The target was the Immunity protein Imm33 domain-containing protein from Acinetobacter.

Target sequence: MKSYQLSPTQIQTLVPHMGSCIASGMITVQGLKVAYMYREEAQSSDESGWVFLSGEEGDDYIEDPENLGFYEVNVIANYDADIIAYLNAPAGSHFARNEQGVFERIDFEAMDLE

Starting nanobody sequence: EVQLVESGGGLVQPGGSLRLSCAASGFTIEDATMSWVRQAPGKGLEWIGRIHEIGGTNYNPSLKSLVTISRDNSKNTLYLQMNSLRAEDTATYYCARDAIRSARRGLFDREFDYWGQGTTVTVSS

Predicted starting complex, target first:
């Protein structure tokens, strides 16, 4: 059983229901903040299109299905409320946290995890 | 080995209710995202809904008022409650485990990596 940082009873409604997202276990299990977030074209009405990553994920980590999960977007907002202001961005939007810890828009080609 | 076994299907009258079960083995259902999917005779697959890690559910908007997904972690079992059943709800119902696959760097697809055999629900007078 995964040791999530937040239990279901600790999740508050911070954003309206907007479908599922993909997020790294580095956020939900290890408690790291979101450093990259981007919105893909949703493949169905049940998806938000959002993907949230900590910036510490290597390729091997991402390729292991046990290291990623499906969540309600509201769950990830409970882990990192700074994402909330960006959730209405259209599909194709990419954001990275800068050195000051503030999200800024980036190009897809510049989405390089250092 | 991962196995999913559905049960609880059968004949039910229109307006009736039915609860389907999906017994999981080989993994902890609490740590997985799980979906219900159905296939009506002569039609394609229709996704019903899912229950996420850390809670939360999403439903097909056309079915949202009719269905509820839950799980009992102590029994490692997923449930689908269906209410106000209609003839068009006649189908084989499957539970499935959601999985994420990397399509290319930074692009992810959803798929189902394990399925049950299905349980048949017939809604008829």

Every structure and binding effect we will discuss was computed, and none was measured.

We began with p.Arg50Gly and p.Arg110His in the binder. Predicted outcome: a large loss of affinity against the starting design, our incumbent. Arg50 in CDR2 had formed a salt bridge with target Asp46, while Arg110 in CDR3 had paired with target Asp46 and Glu47 and rested against Phe70. The variant could not be placed reliably. Removing two positive charges from this acidic loop was a likely cause, although their shares could not be separated.

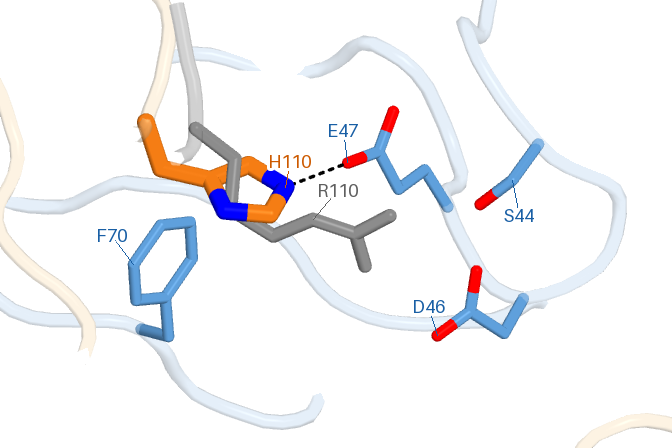
The p.Arg110His site, with the old side chain in gray, the new one in orange, and target Ser44, Asp46, Glu47 and Phe70 in blue. These views use one predicted model apiece and draw its polar contacts as dashes; the discussion ignores those that don't recur across predictions.

For the CDR2 variant combining p.Arg50Ser and p.Asn58Arg, modelled affinity fell steeply relative to the incumbent. Serine could not supply the salt bridge to target Asp46, and arginine replaced an asparagine that had hydrogen-bonded to target His17 and Glu72. No trustworthy pose emerged. Apparently, a positive charge elsewhere in CDR2 was no substitute for the original arrangement.

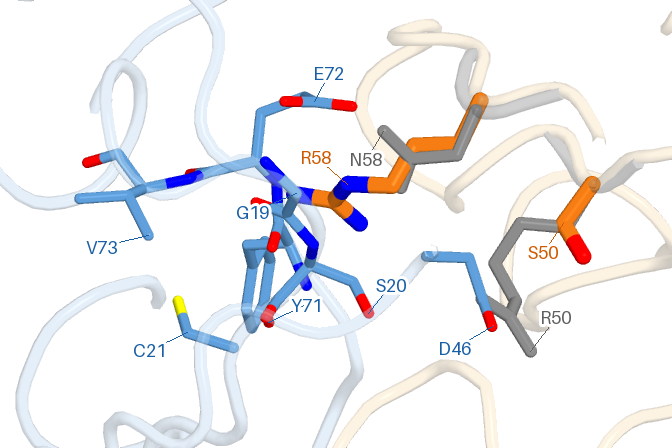
The p.Arg50Ser and p.Asn58Arg variant laid onto the earlier pose, near target Ser20, Asp46 and Glu72.

On p.Glu53Phe with p.Arg110Leu, the predicted call was far worse. Glu53 in CDR2 had made a salt bridge with target Lys2 and hydrogen bonds with Tyr4 and Tyr71, and binder Arg110 had engaged the acidic loop. Hydrophobic side chains could reproduce none of those polar interactions, which may explain the result, but the variant's binding geometry was uncertain.

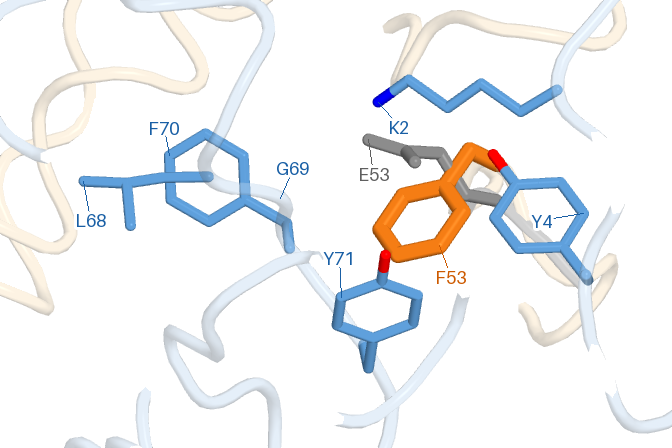
The p.Glu53Phe site laid onto the earlier pose, near target Lys2, Tyr4 and Tyr71.

Next came p.Gly56Ala with p.Leu107Ile. Predicted outcome: a loss of affinity. Gly56 in CDR2 had only grazed target Glu72, and Leu107 in CDR3 had leaned on target Glu40. An added methyl group or a branch nearer the backbone might have strained either loop, but there was no dependable structure to check this against.

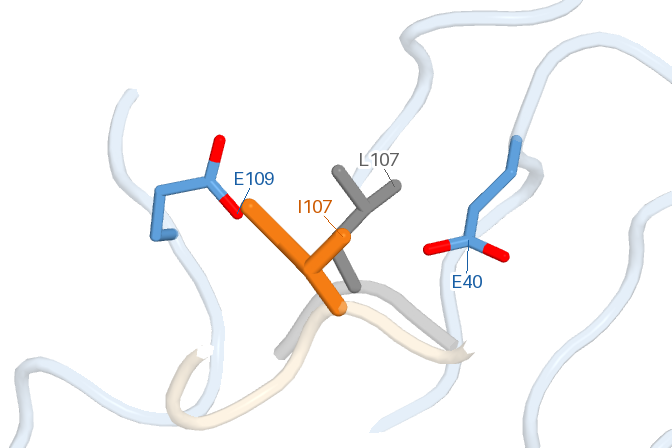
The p.Leu107Ile site with target Glu40 and Glu109.

For the p.Asn58Ser variant, predicted affinity rose. This CDR2 position gave up its hydrogen bonds to target His17 and Glu72 and settled against Asp46. Binder Glu53 gained a backbone-to-backbone hydrogen bond with target Phe70, and binder Thr28 replaced Glu30 against target Met1. The smaller polar side chain perhaps let the loop sit more comfortably. This variant became the incumbent.

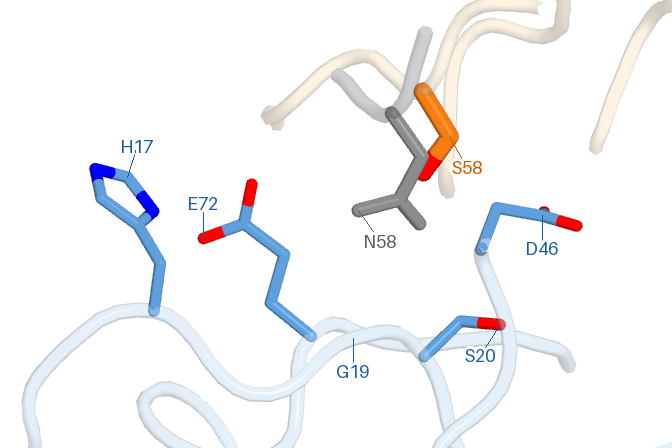
The p.Asn58Ser site with target His17, Asp46 and Glu72.

On p.Thr33Val in CDR1, the computed call was worse. Valine, similar in shape to threonine, still touched target Phe70, but nearby binder Asp31 lost its hold on target Lys2, and binder Thr28 left target Met1. Gains elsewhere, including a salt bridge from binder Arg110 to target Asp46, did not compensate. The threonine hydroxyl may have helped position CDR1.

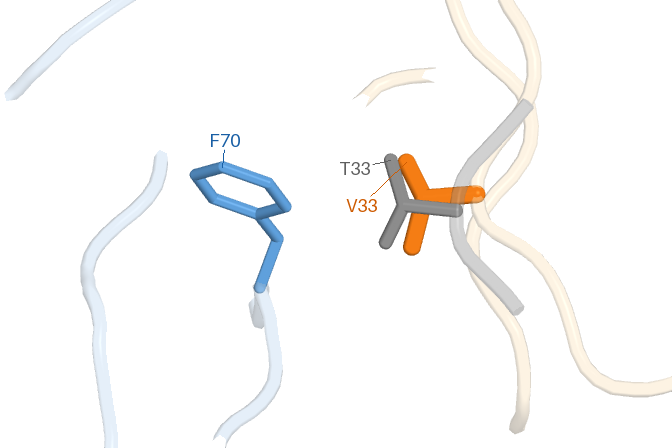
The p.Thr33Val site beside target Phe70.

We turned to p.Ser102Pro with p.Arg105Glu, both in CDR3. Predicted outcome: a gain of affinity. Serine had only brushed target Ile62 and Glu63, whereas proline packed against both. Arg105 had lain against target Leu113 and Glu114, while glutamate found no lasting partner. Binder Thr33 also gained a hydrogen bond to the backbone of target Phe70. Proline could have stiffened the loop while adding nonpolar contact, but neither mutation was tested alone. Both joined Ser58 in the incumbent.

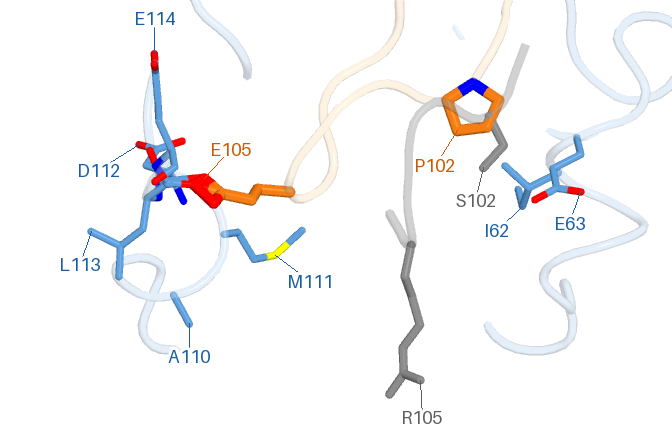
The p.Ser102Pro and p.Arg105Glu sites, with the old binder laid onto the new pose, near target Ile62, Glu63, Leu113 and Glu114.

With p.Glu105Arg and p.Leu107Lys, expected affinity fell. The restored arginine made only glancing contact with target Glu109. Lysine scarcely reached target Glu40, where leucine had packed, and binder Ser58 lost a hydrogen bond to target Asp46. Notice that placing positive charges near glutamates did not produce salt bridges here.

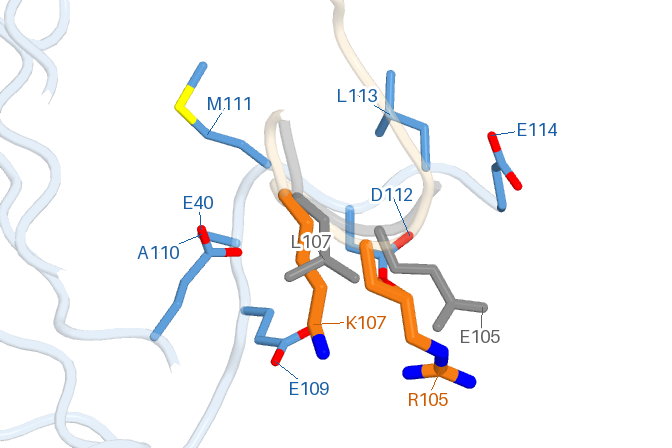
The p.Glu105Arg and p.Leu107Lys sites with target Glu40 and Glu109 through Glu114.

For p.Ala99Phe in CDR3, the predicted call was much worse. Both side chains touched target Pro65, so the ring found no new partner. Meanwhile, binder Arg50 lost a salt bridge to target Glu47, and binder Asp31 and Ser58 lost hydrogen bonds. The extra bulk probably shifted how the other loops met the target.

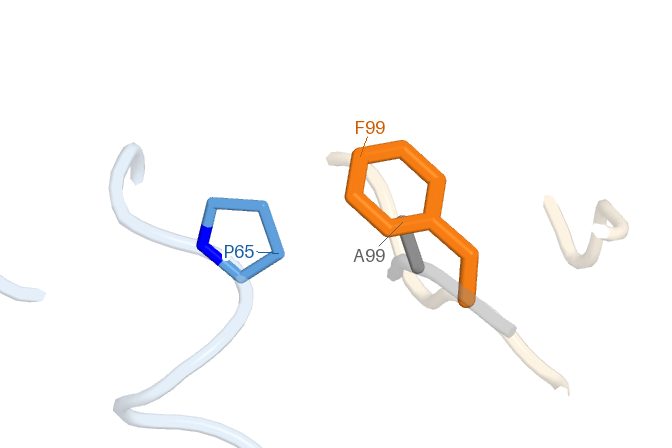
The p.Ala99Phe site beside target Pro65.

Then came p.Ile100Phe, one position along CDR3. Predicted outcome: weaker binding. Phenylalanine met the same target residues as isoleucine: Ile22, Leu68, Gly69 and Phe70. Around target Asp46, however, bonds from binder Arg50 and Ser58 gave way to bonds from Tyr59 and Lys64. The hydrophobic patch seemed to accept the larger ring only at the cost of rearrangement elsewhere.

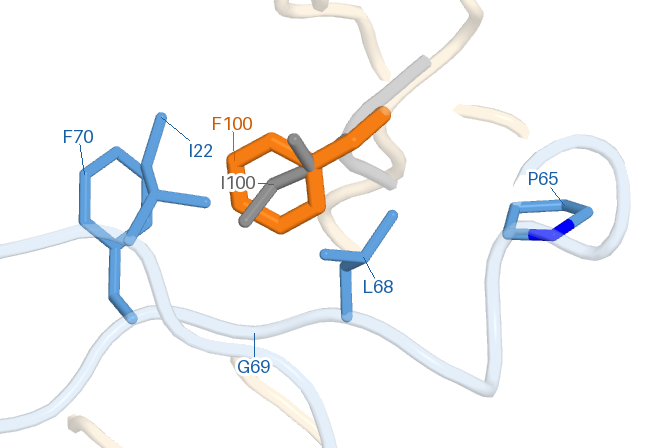
The p.Ile100Phe site with target Ile22, Leu68, Gly69 and Phe70.

For the p.Ile54Phe variant, computed affinity dropped below the incumbent's. Ile54 in CDR2 had nestled among target Tyr4, Pro8, Ile11, Thr28, Tyr71, Val75 and Tyr79. Phenylalanine kept most of these, exchanging Thr28 for Ser7, but binder Asp31 and Thr33 lost hydrogen bonds and Arg50 lost its bridge to target Glu47. Shape apparently mattered as well as hydrophobicity in this pocket.

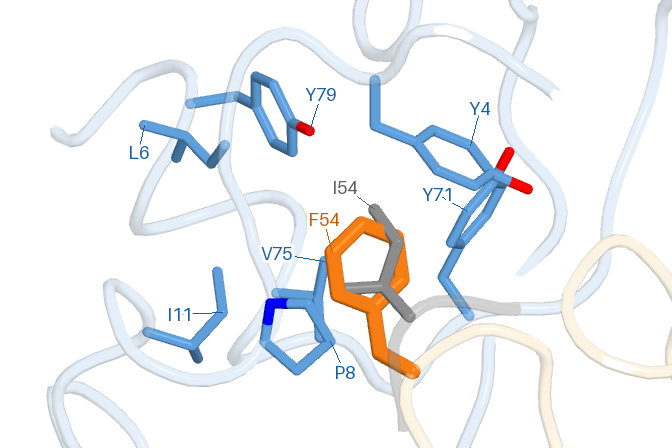
The p.Ile54Phe site among target Tyr4, Pro8, Ile11, Tyr71, Val75 and Tyr79.

On p.Ile100Asn, the modelled call was far worse. Asparagine, although close to isoleucine in size, brought a polar amide to a position that had faced target Ile22, Leu68 and Phe70. No convincing complex was obtained. Burying an amide among such nonpolar side chains would probably have cost hydrogen bonds to water with little in return.

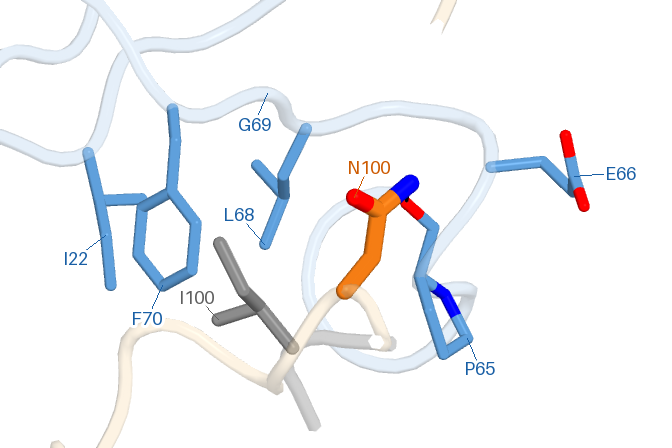
The p.Ile100Asn site with target Ile22, Leu68 and Phe70.

We returned to CDR1 with p.Thr33Leu. Predicted outcome: a large loss of affinity. Threonine had both touched target Phe70 and hydrogen-bonded to its backbone, while the leucine variant had no well-defined pose. Like valine, leucine lacked the hydroxyl, and its greater size may explain why it fared worse still.

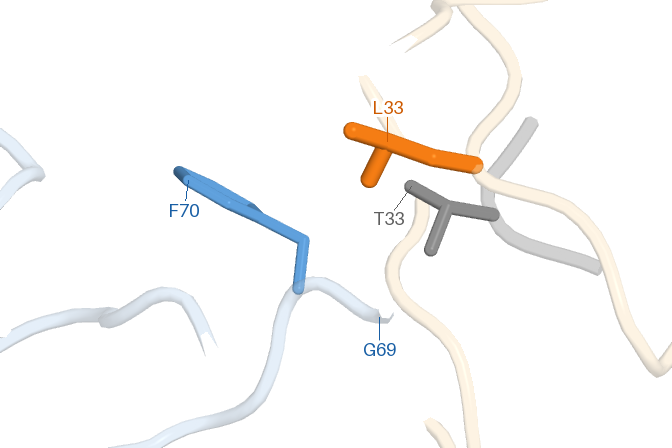
The p.Thr33Leu site with target Gly69 and Phe70.

For the variant carrying p.Glu30Arg and p.Glu105Leu, predicted affinity stayed about level. In CDR1, Glu30 had skimmed target Met1 and Tyr4, whereas arginine lay against Met1 and hydrogen-bonded to the backbone of Lys2. In CDR3, leucine reached the target's own Phe108, where glutamate had lacked a steady partner. Binder Asp31, though, lost a backbone hydrogen bond to target Lys2. The new contacts brought no net benefit, and neither mutation was kept.

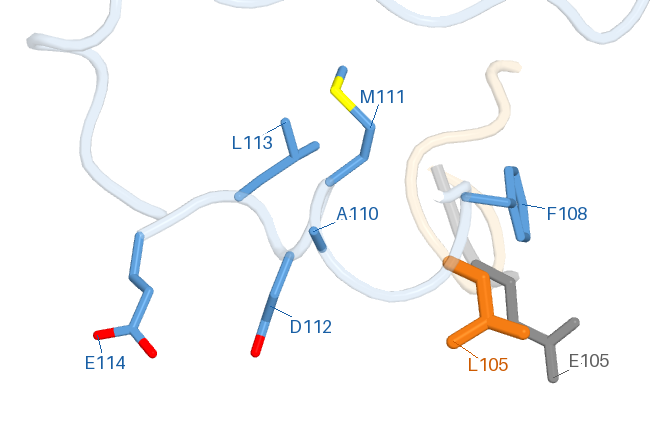
The p.Glu105Leu site with target Phe108 and Ala110 through Glu114.

On p.Gly56Leu in CDR2, the computed call was far worse. Glycine had hardly touched target Glu72, while leucine reached target Pro8 and Ile11, already partners of binder Ile54. Binder Asp31 lost contacts with target Lys2, and the hydrogen bond to the backbone of target Phe70 passed from binder Thr33 to His52. The loop may have needed glycine's small size or flexibility, consistent with the earlier variant containing Ala56.

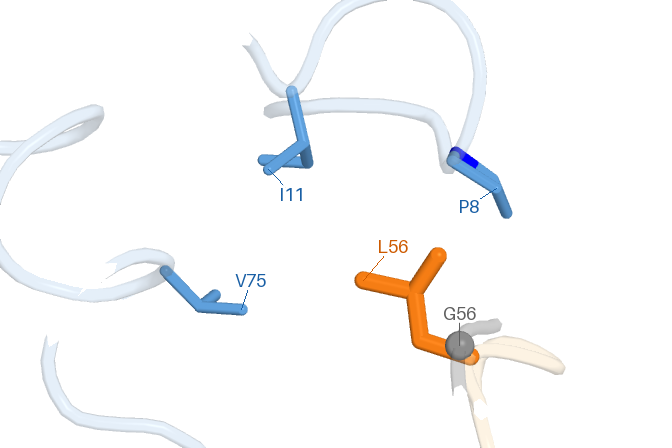
The p.Gly56Leu site, with the old binder laid onto the new pose, near target Pro8, Ile11 and Val75.

Next was the CDR3 pair p.Ile100Met and p.Phe108Met. Predicted outcome: a steep loss of affinity. Binder Phe108 had packed against target Ile22, Val51, Ile62 and Leu68, sharing a hydrophobic surface with binder Ile100. The variant could not be positioned with confidence. Flexible methionines presumably filled that space less well than a branched chain and a ring, though either mutation could have dominated.

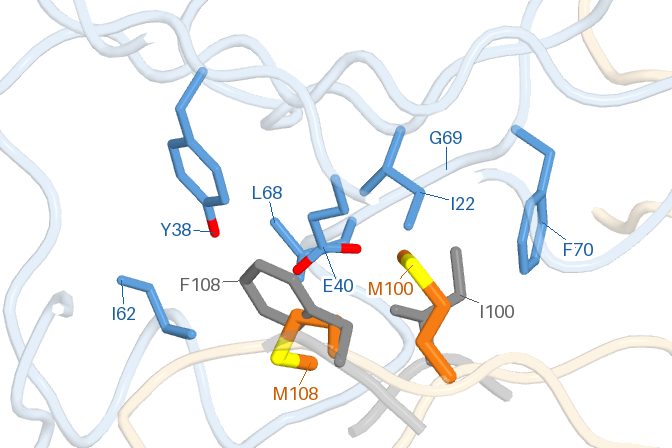
The p.Ile100Met and p.Phe108Met sites with target Ile22, Ile62, Leu68 and Phe70.

For the p.His52Tyr variant, modelled affinity rose. In CDR2, histidine had contacted target Ser20 and Phe70 and hydrogen-bonded to Glu72. Tyrosine lay against all three, added target Tyr71, and hydrogen-bonded to Asp46. Its longer, hydroxyl-tipped side chain seemed to span the strand surface and the acidic loop, outweighing losses that included the bridge from binder Arg50 to target Glu47. Tyr52 was carried into the incumbent.

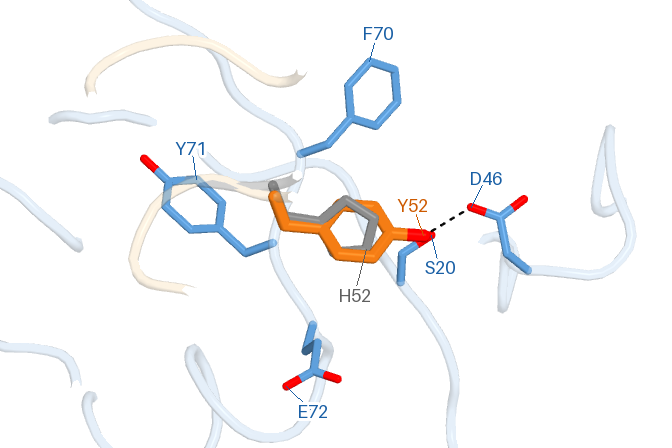
The p.His52Tyr site with target Ser20, Asp46, Phe70, Tyr71 and Glu72.

On p.Pro102Asp in CDR3, the predicted call was much worse. Proline's packing against target Ile62 and Glu63 vanished, and aspartate made no stable contact. Binder Thr33, Tyr52 and Glu53 also lost hydrogen bonds. Repulsion from target Glu63, perhaps compounded by a looser loop, was a plausible reason.

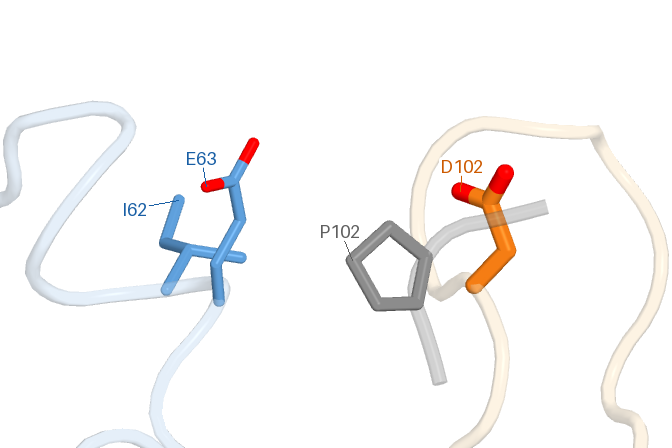
The p.Pro102Asp site with target Ile62 and Glu63.

We then came to p.Phe108Gly in CDR3. Predicted outcome: a large loss of affinity. Phenylalanine had covered target Ile22, Val51, Ile62 and Leu68 while its backbone hydrogen-bonded to Glu40 and Gln43. Glycine merely grazed Gln43. Neighbouring binder Leu107 picked up contacts with target Ile22 and Glu40, but apparently could not replace the missing ring.

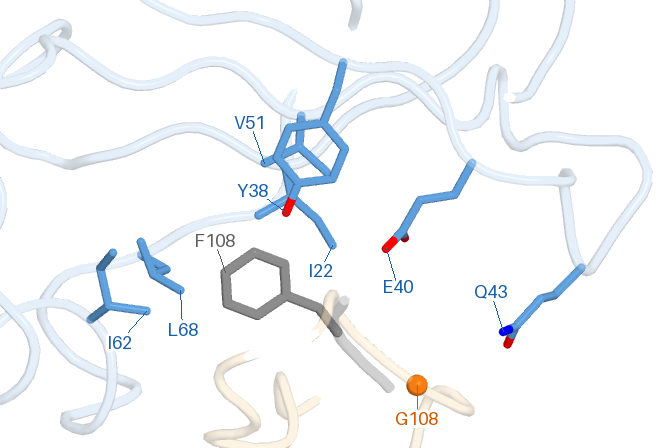
The p.Phe108Gly site with target Ile22, Glu40, Gln43, Val51, Ile62 and Leu68.

The best design overall therefore carried p.His52Tyr, p.Asn58Ser, p.Ser102Pro and p.Arg105Glu. It was predicted to bind far better than the start, and its interface was modelled with confidence.

Final sequence: EVQLVESGGGLVQPGGSLRLSCAASGFTIEDATMSWVRQAPGKGLEWIGRIYEIGGTSYNPSLKSLVTISRDNSKNTLYLQMNSLRAEDTATYYCARDAIRPAREGLFDREFDYWGQGTTVTVSS

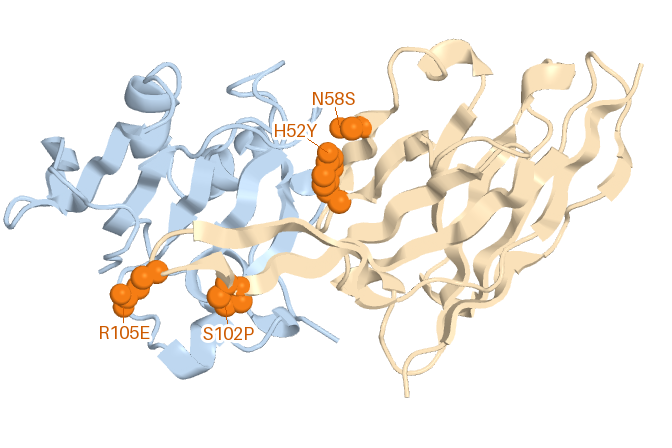
The whole final complex, with the target in pale blue, the binder in pale orange, and side chains that differ from the start as orange spheres.

So what did this target want from a binder? The predictions favored closely fitted hydrophobic side chains: binder Ile54 in the tyrosine-lined pocket, and Ile100 and Phe108 on the patch around target Ile22 and Leu68. Around these, they favored a hydroxyl at binder Thr33 facing target Phe70, and binder Tyr52 and a small Ser58 beside target Asp46. On evidence from paired mutations, they also favored keeping binder Arg50 and Arg110 against the acidic loop, Glu53 against target Lys2, and Leu107 against target Glu40. Binder Pro102 suited the helix at target Ile62 and Glu63, while the preference at binder position 105 remained unclear.

The predictions argued against extra bulk at binder positions 33, 54, 56, 99 and 100, a polar side chain at 100, a negative charge at 102, and removal of the ring at 108. They favored new contacts only when the fit of the whole interface was largely preserved.